# Substitutions in a nanobody against a VapC ribonuclease

The target is a VapC toxin family PIN domain ribonuclease from the Terrabacteria group.

Target sequence: MGGRGVVRRQFVDSSFYYALAKEEDPNHQIAAAAAAHKDVMFCTSRYVLAETMSLLTKRASKRTALKIANDVILSVETCLLDVTTTDFVDAWHLFAQYPDWDFDLIDAISFALMHREGIERALTFDYHFEQMGFTALPG

Starting nanobody: QVQLVESGGGLVQPGGRLRLSCAASGFPSGIGNMQWYRQSPGTERELVAAIIGSRGHKDYGDSVKGRFTISRDNAKTTVYLEMNSLKPEDTATYYCSAIERLTQYWGRGTQVTVSS

The site combines helical residues such as Leu94, His115, Tyr127 and Glu130 to Met132 with loop residues including Tyr98, Trp101, Glu120, Gly133 and Phe134. Numbering is sequential along each chain, without an antibody scheme. However plausible they look, all structures and binding effects here are computed, not measured.

## Trial 1: arginine 101 to leucine

Changing CDR3 arginine 101 to leucine raises predicted affinity. Arginine forms a salt bridge with target Glu120. Leucine still rests against Glu120 and adds Phe134, while its backbone hydrogen bond shifts from Met132 to Gly133. Nonpolar packing apparently outweighs the charge pair, and leucine is kept.

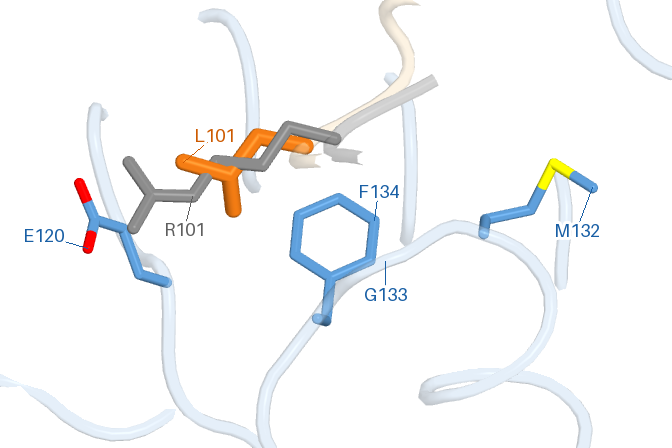
Arginine 101 to leucine beside Glu120, Met132, Gly133 and Phe134, with the old side chain gray, the new orange and target residues blue. Each close-up shows one of several predicted models, with close polar atoms joined by dashes; some don't hold up in repeat predictions, and the text doesn't count them.

## Trial 2: asparagine 33 to serine, histidine 57 to arginine

With CDR1 asparagine 33 changed to serine and CDR2 histidine 57 to arginine, predicted affinity rises. Serine retains the hydrogen bond to the target's Gln131 backbone but leaves Trp101. Arginine, like histidine, lies against target Tyr127. The contacts do not reveal which helps; both are carried forward.

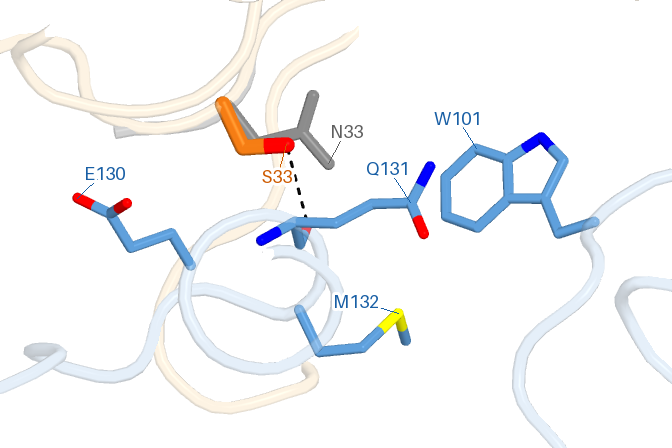
Asparagine 33 to serine, with target Trp101, Gln131 and Met132.

## Trial 3: aspartate 59 to serine, leucine 101 to glycine, leucine 102 to phenylalanine

Substituting aspartate 59 to serine, leucine 101 to glycine and leucine 102 to phenylalanine makes predicted affinity fall sharply. No reliable complex emerges. CDR2 Asp59 only grazed target Tyr127, so CDR3 is the likelier cause: glycine removes the side chain against Phe134, and phenylalanine may crowd Leu94, Phe111 and His115.

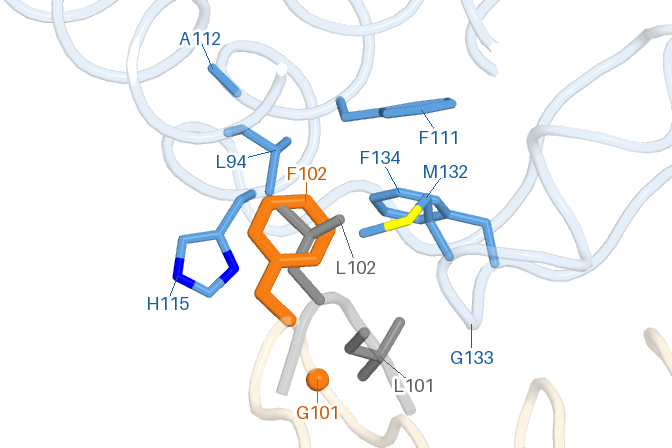
Leucine 101 to glycine and leucine 102 to phenylalanine, near target Leu94, Phe111 and Phe134.

## Trial 4: arginine 57 to tyrosine, leucine 101 to lysine, leucine 102 to glutamine

Arginine 57 to tyrosine, leucine 101 to lysine and leucine 102 to glutamine bring a steep fall in predicted affinity. The binding mode becomes uncertain. Polar groups may suit the target's greasy patch around Phe134 poorly, though the change facing Tyr127 could contribute.

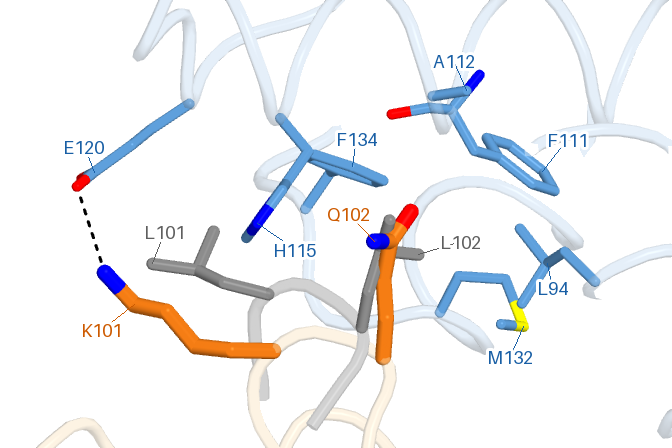
Leucine 101 to lysine and leucine 102 to glutamine, near target Phe111, Glu120 and Phe134.

## Trial 5: serine 33 to tyrosine, glutamine 104 to arginine

When serine 33 goes to tyrosine and CDR3 glutamine 104 to arginine, predicted affinity falls far. The nanobody cannot be placed reliably. Serine was hydrogen bonded to target Gln131 and glutamine to Tyr98; either larger replacement might disrupt the fit.

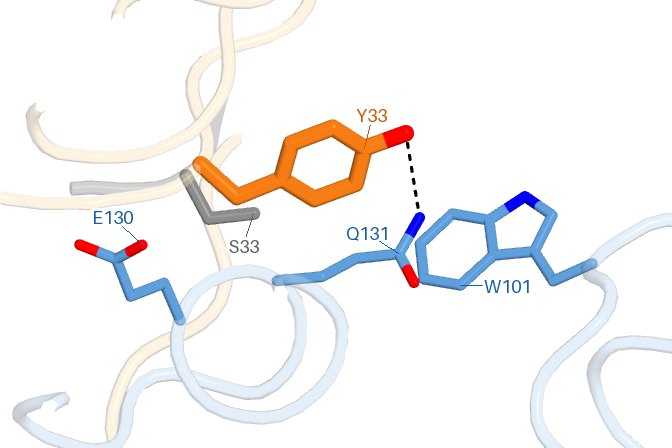
Serine 33 to tyrosine, with target Trp101, Glu130 and Gln131.

## Trial 6: serine 54 to arginine

CDR2 serine 54 to arginine leaves predicted affinity about level. The backbone bond to target Glu130 persists, and arginine adds a hydrogen bond to the Ala136 backbone, perhaps too exposed to matter. Serine stays.

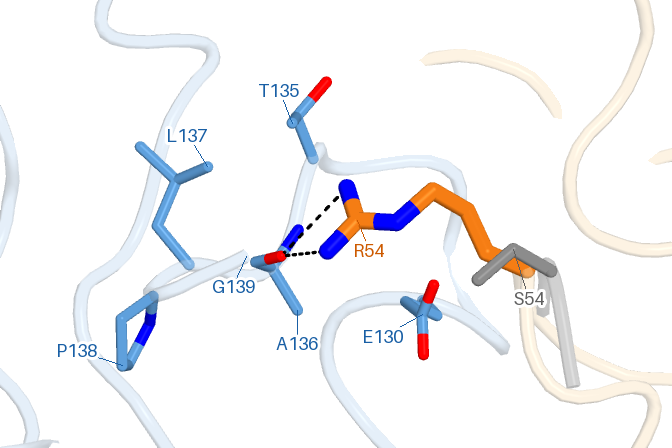
Serine 54 to arginine, near target Glu130 and Ala136.

## Trial 7: leucine 102 to alanine

Trimming leucine 102 to alanine makes predicted affinity rise. Leucine touched target Leu94, Phe111, His115, Met132 and Phe134; alanine retains Phe134 and the backbone bond to Met132. Meanwhile, the binder's Leu101 backbone gains a hydrogen bond to target His115, and its Gln104 bonds to Gln97. The smaller residue may let CDR3 seat better, and it joins the best design so far.

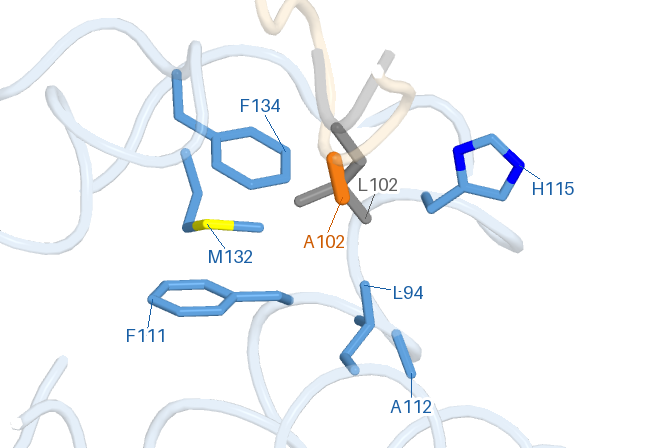
Leucine 102 to alanine, among target Leu94, Phe111, His115, Met132 and Phe134.

## Trial 8: serine 29 to glutamate, serine 54 to arginine

Pairing serine 29 to glutamate with serine 54 to arginine hardly moves predicted affinity. Neither residue at CDR1 position 29 contacts the target consistently, and position 54 simply keeps its backbone bond to Glu130. Neither substitution is retained.

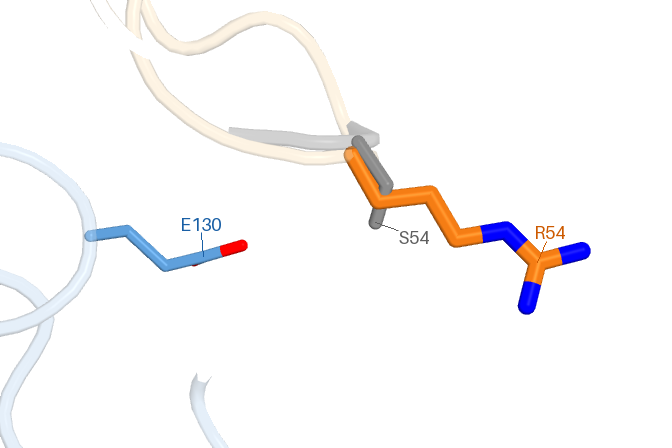
Serine 54 to arginine, beside target Glu130.

## Trial 9: glycine 30 to proline

After CDR1 glycine 30 to proline, predicted affinity is essentially unchanged. Neither residue has a lasting hold on the target, and any loop stiffening brings no evident benefit. Glycine remains.

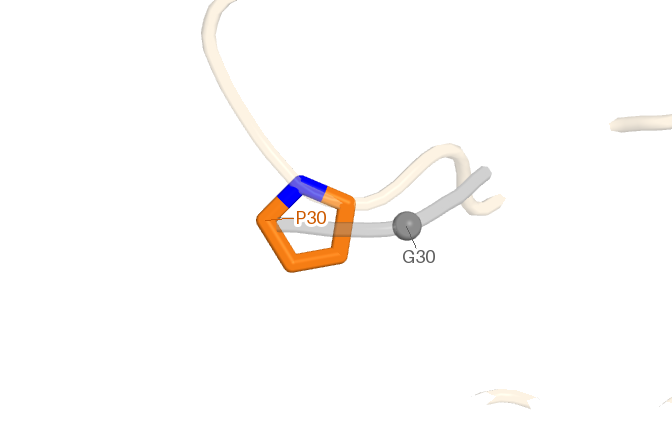
Glycine 30 to proline, with no target residue close enough to draw.

## Trial 10: serine 33 to glutamate

Serine 33 to glutamate makes predicted affinity fall steeply. Glutamate hydrogen bonds to target Gln131 and reaches Trp101, and further bonds appear elsewhere. However, the binder's Gln35 and framework Leu47 lose Trp101, and its Ile52 loses Glu130. The longer, charged side chain seems to displace packing that the new bonds cannot replace.

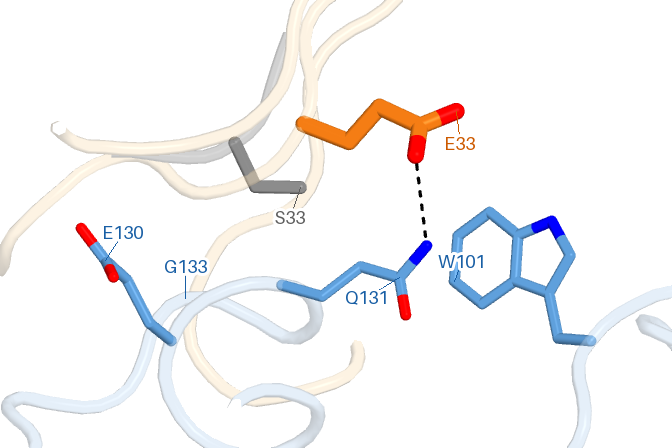
Serine 33 to glutamate, with target Trp101, Glu130 and Gln131.

## Trial 11: alanine 102 to glutamate

With alanine 102 changed to glutamate, predicted affinity suffers a large fall. No dependable pose remains. Alanine sat against target Phe134, and burying a carboxylate in that largely nonpolar recess is probably costly.

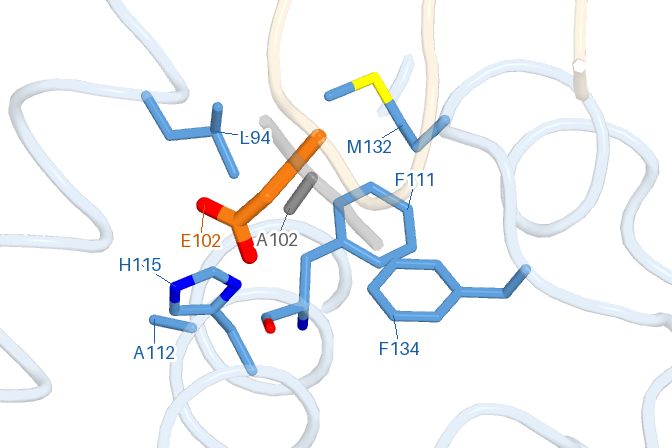
Alanine 102 to glutamate, among target Leu94, Phe111, Met132 and Phe134.

## Trial 12: isoleucine 52 to glycine, isoleucine 99 to valine, threonine 103 to serine

Combining isoleucine 52 to glycine, isoleucine 99 to valine and threonine 103 to serine sends predicted affinity far down. In CDR2, glycine abandons target Tyr127 and Gln131 and only brushes Glu130. In CDR3, valine keeps Tyr98 and Met132 but loses Trp101, while position 103 still skims His115. Lost packing is the likely cause, though the individual effects are unresolved.

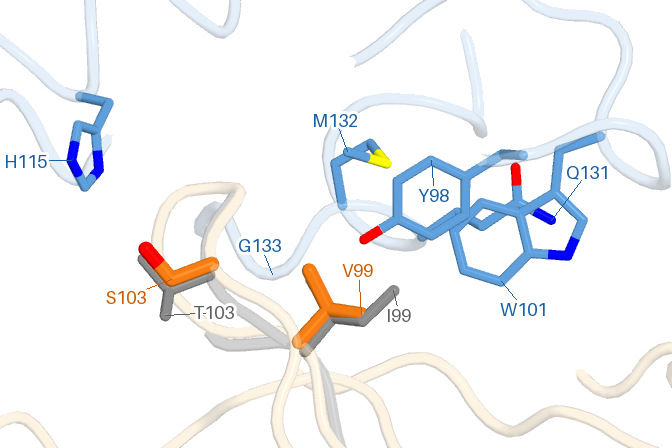
Isoleucine 99 to valine and threonine 103 to serine, near target Tyr98, Trp101, His115 and Met132.

## Trial 13: arginine 57 to isoleucine, isoleucine 99 to tyrosine

On changing arginine 57 to isoleucine and isoleucine 99 to tyrosine, predicted affinity falls heavily. The complex is no longer well defined. Tyrosine may be too large for isoleucine's place among target Tyr98, Trp101 and Met132, or removing arginine from Tyr127 may matter.

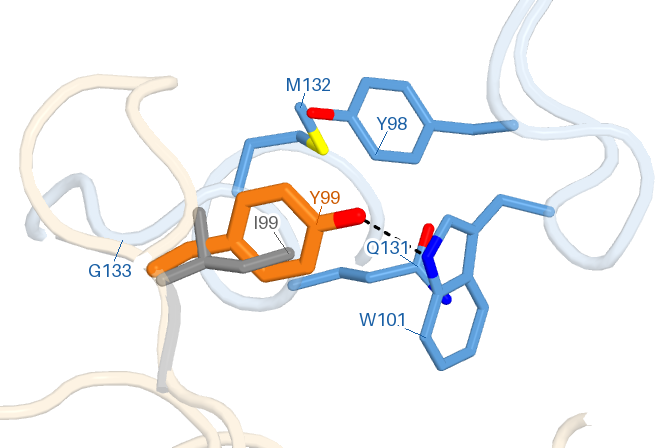
Isoleucine 99 to tyrosine, with target Tyr98, Trp101 and Met132.

## Trial 14: glycine 53 to proline

CDR2 glycine 53 to proline keeps predicted affinity roughly where it was. A faint contact with target Glu130 disappears, the binder's Ser54 bonds to Glu130 through its side chain instead of its backbone, and its Ser29 bonds to Glu120. These shifts apparently balance, and glycine stays.

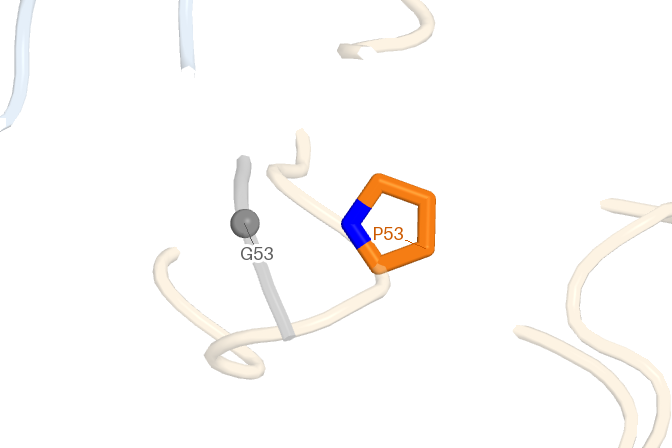
Glycine 53 to proline, with the old binder laid onto the new pose and no target residue near enough to draw.

## Trial 15: isoleucine 52 to glutamine, isoleucine 99 to threonine

Isoleucine 52 to glutamine with isoleucine 99 to threonine causes a large fall in predicted affinity. Glutamine holds only target Gln131, losing Tyr127 and Glu130; threonine holds only Met132, losing Tyr98 and Trp101. These polar replacements leave the aromatic rings less covered, which plausibly explains the result.

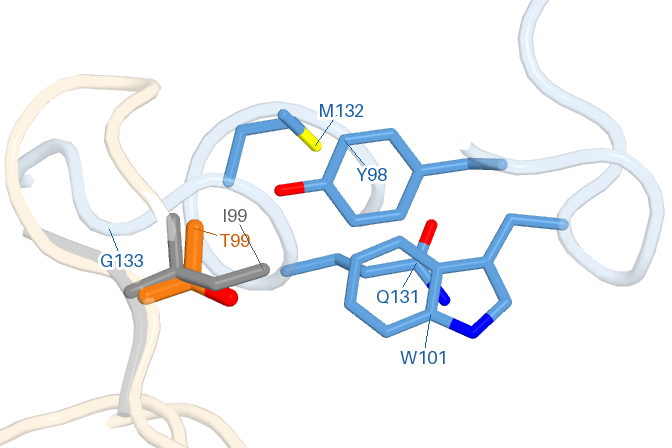
Isoleucine 99 to threonine, with target Tyr98, Trp101 and Met132.

## Trial 16: serine 54 to arginine, glycine 56 to aspartate, glutamate 100 to lysine

With serine 54 to arginine, glycine 56 to aspartate and glutamate 100 to lysine, predicted affinity rises. Arginine keeps the backbone bond to target Glu130, and CDR2 position 56 still has no consistent contact. CDR3 Lys100 grazes target Met132 and Gly133, as glutamate did, and now Glu120 too. Reversing the charge near Glu120 could help, and arginine alone was neutral earlier, but no single substitution can be credited. All are kept.

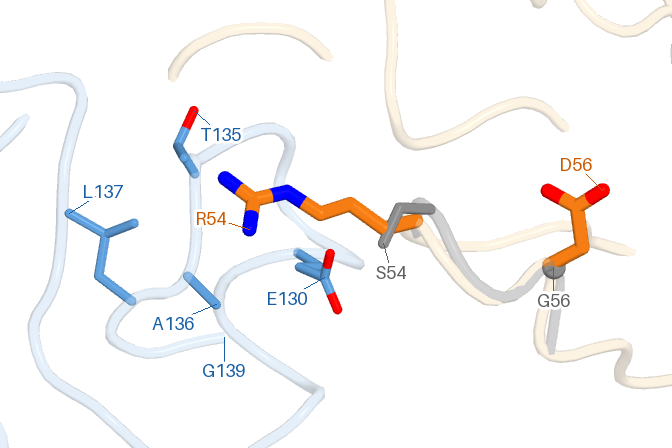
Serine 54 to arginine and glycine 56 to aspartate, near target Glu130, Thr135 and Ala136.

## The resulting design

The design from trial 16 is the best overall, with a confidently modelled interface and predicted affinity far above the start. It carries Ser33, Arg54, Asp56, Arg57, Lys100, Leu101 and Ala102.

Final sequence: QVQLVESGGGLVQPGGRLRLSCAASGFPSGIGSMQWYRQSPGTERELVAAIIGRRDRKDYGDSVKGRFTISRDNAKTTVYLEMNSLKPEDTATYYCSAIKLATQYWGRGTQVTVSS

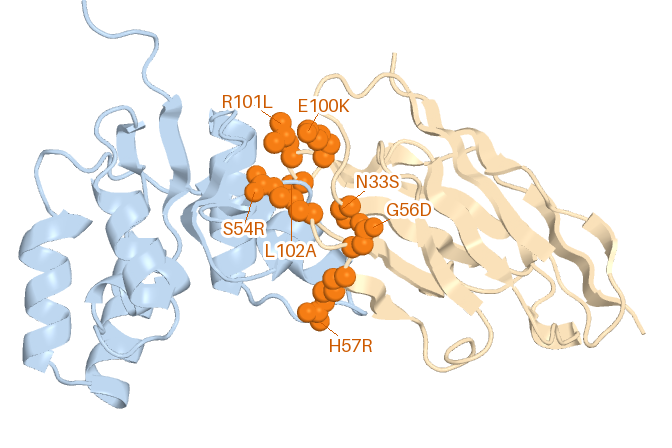
The final complex, with the target pale blue, the binder pale orange and side chains that differ from the start as orange spheres.

## What this target wants

The predictions favor a CDR3 whose backbone pairs with target Met132 and Gly133, with nonpolar leucine at binder position 101 and small alanine at 102 against Phe134. They also favor isoleucines at 52 and 99, covering target Tyr127, Tyr98 and Trp101, although these positions were only changed in combinations. A small polar residue at 33 suits target Gln131 while letting binder Gln35 and Leu47 reach Trp101. Binder Arg57 against Tyr127 and Gln104 against Tyr98 round out the interface, with their individual worth untested. Positions 29, 30, 53 and 54 appear more tolerant.

The predictions argue against glutamate at 33 or 102 and, less directly, against bulky aromatics at 33, 99 or 102, shrinking the isoleucines or making them polar, and trading packing for extra hydrogen bonds.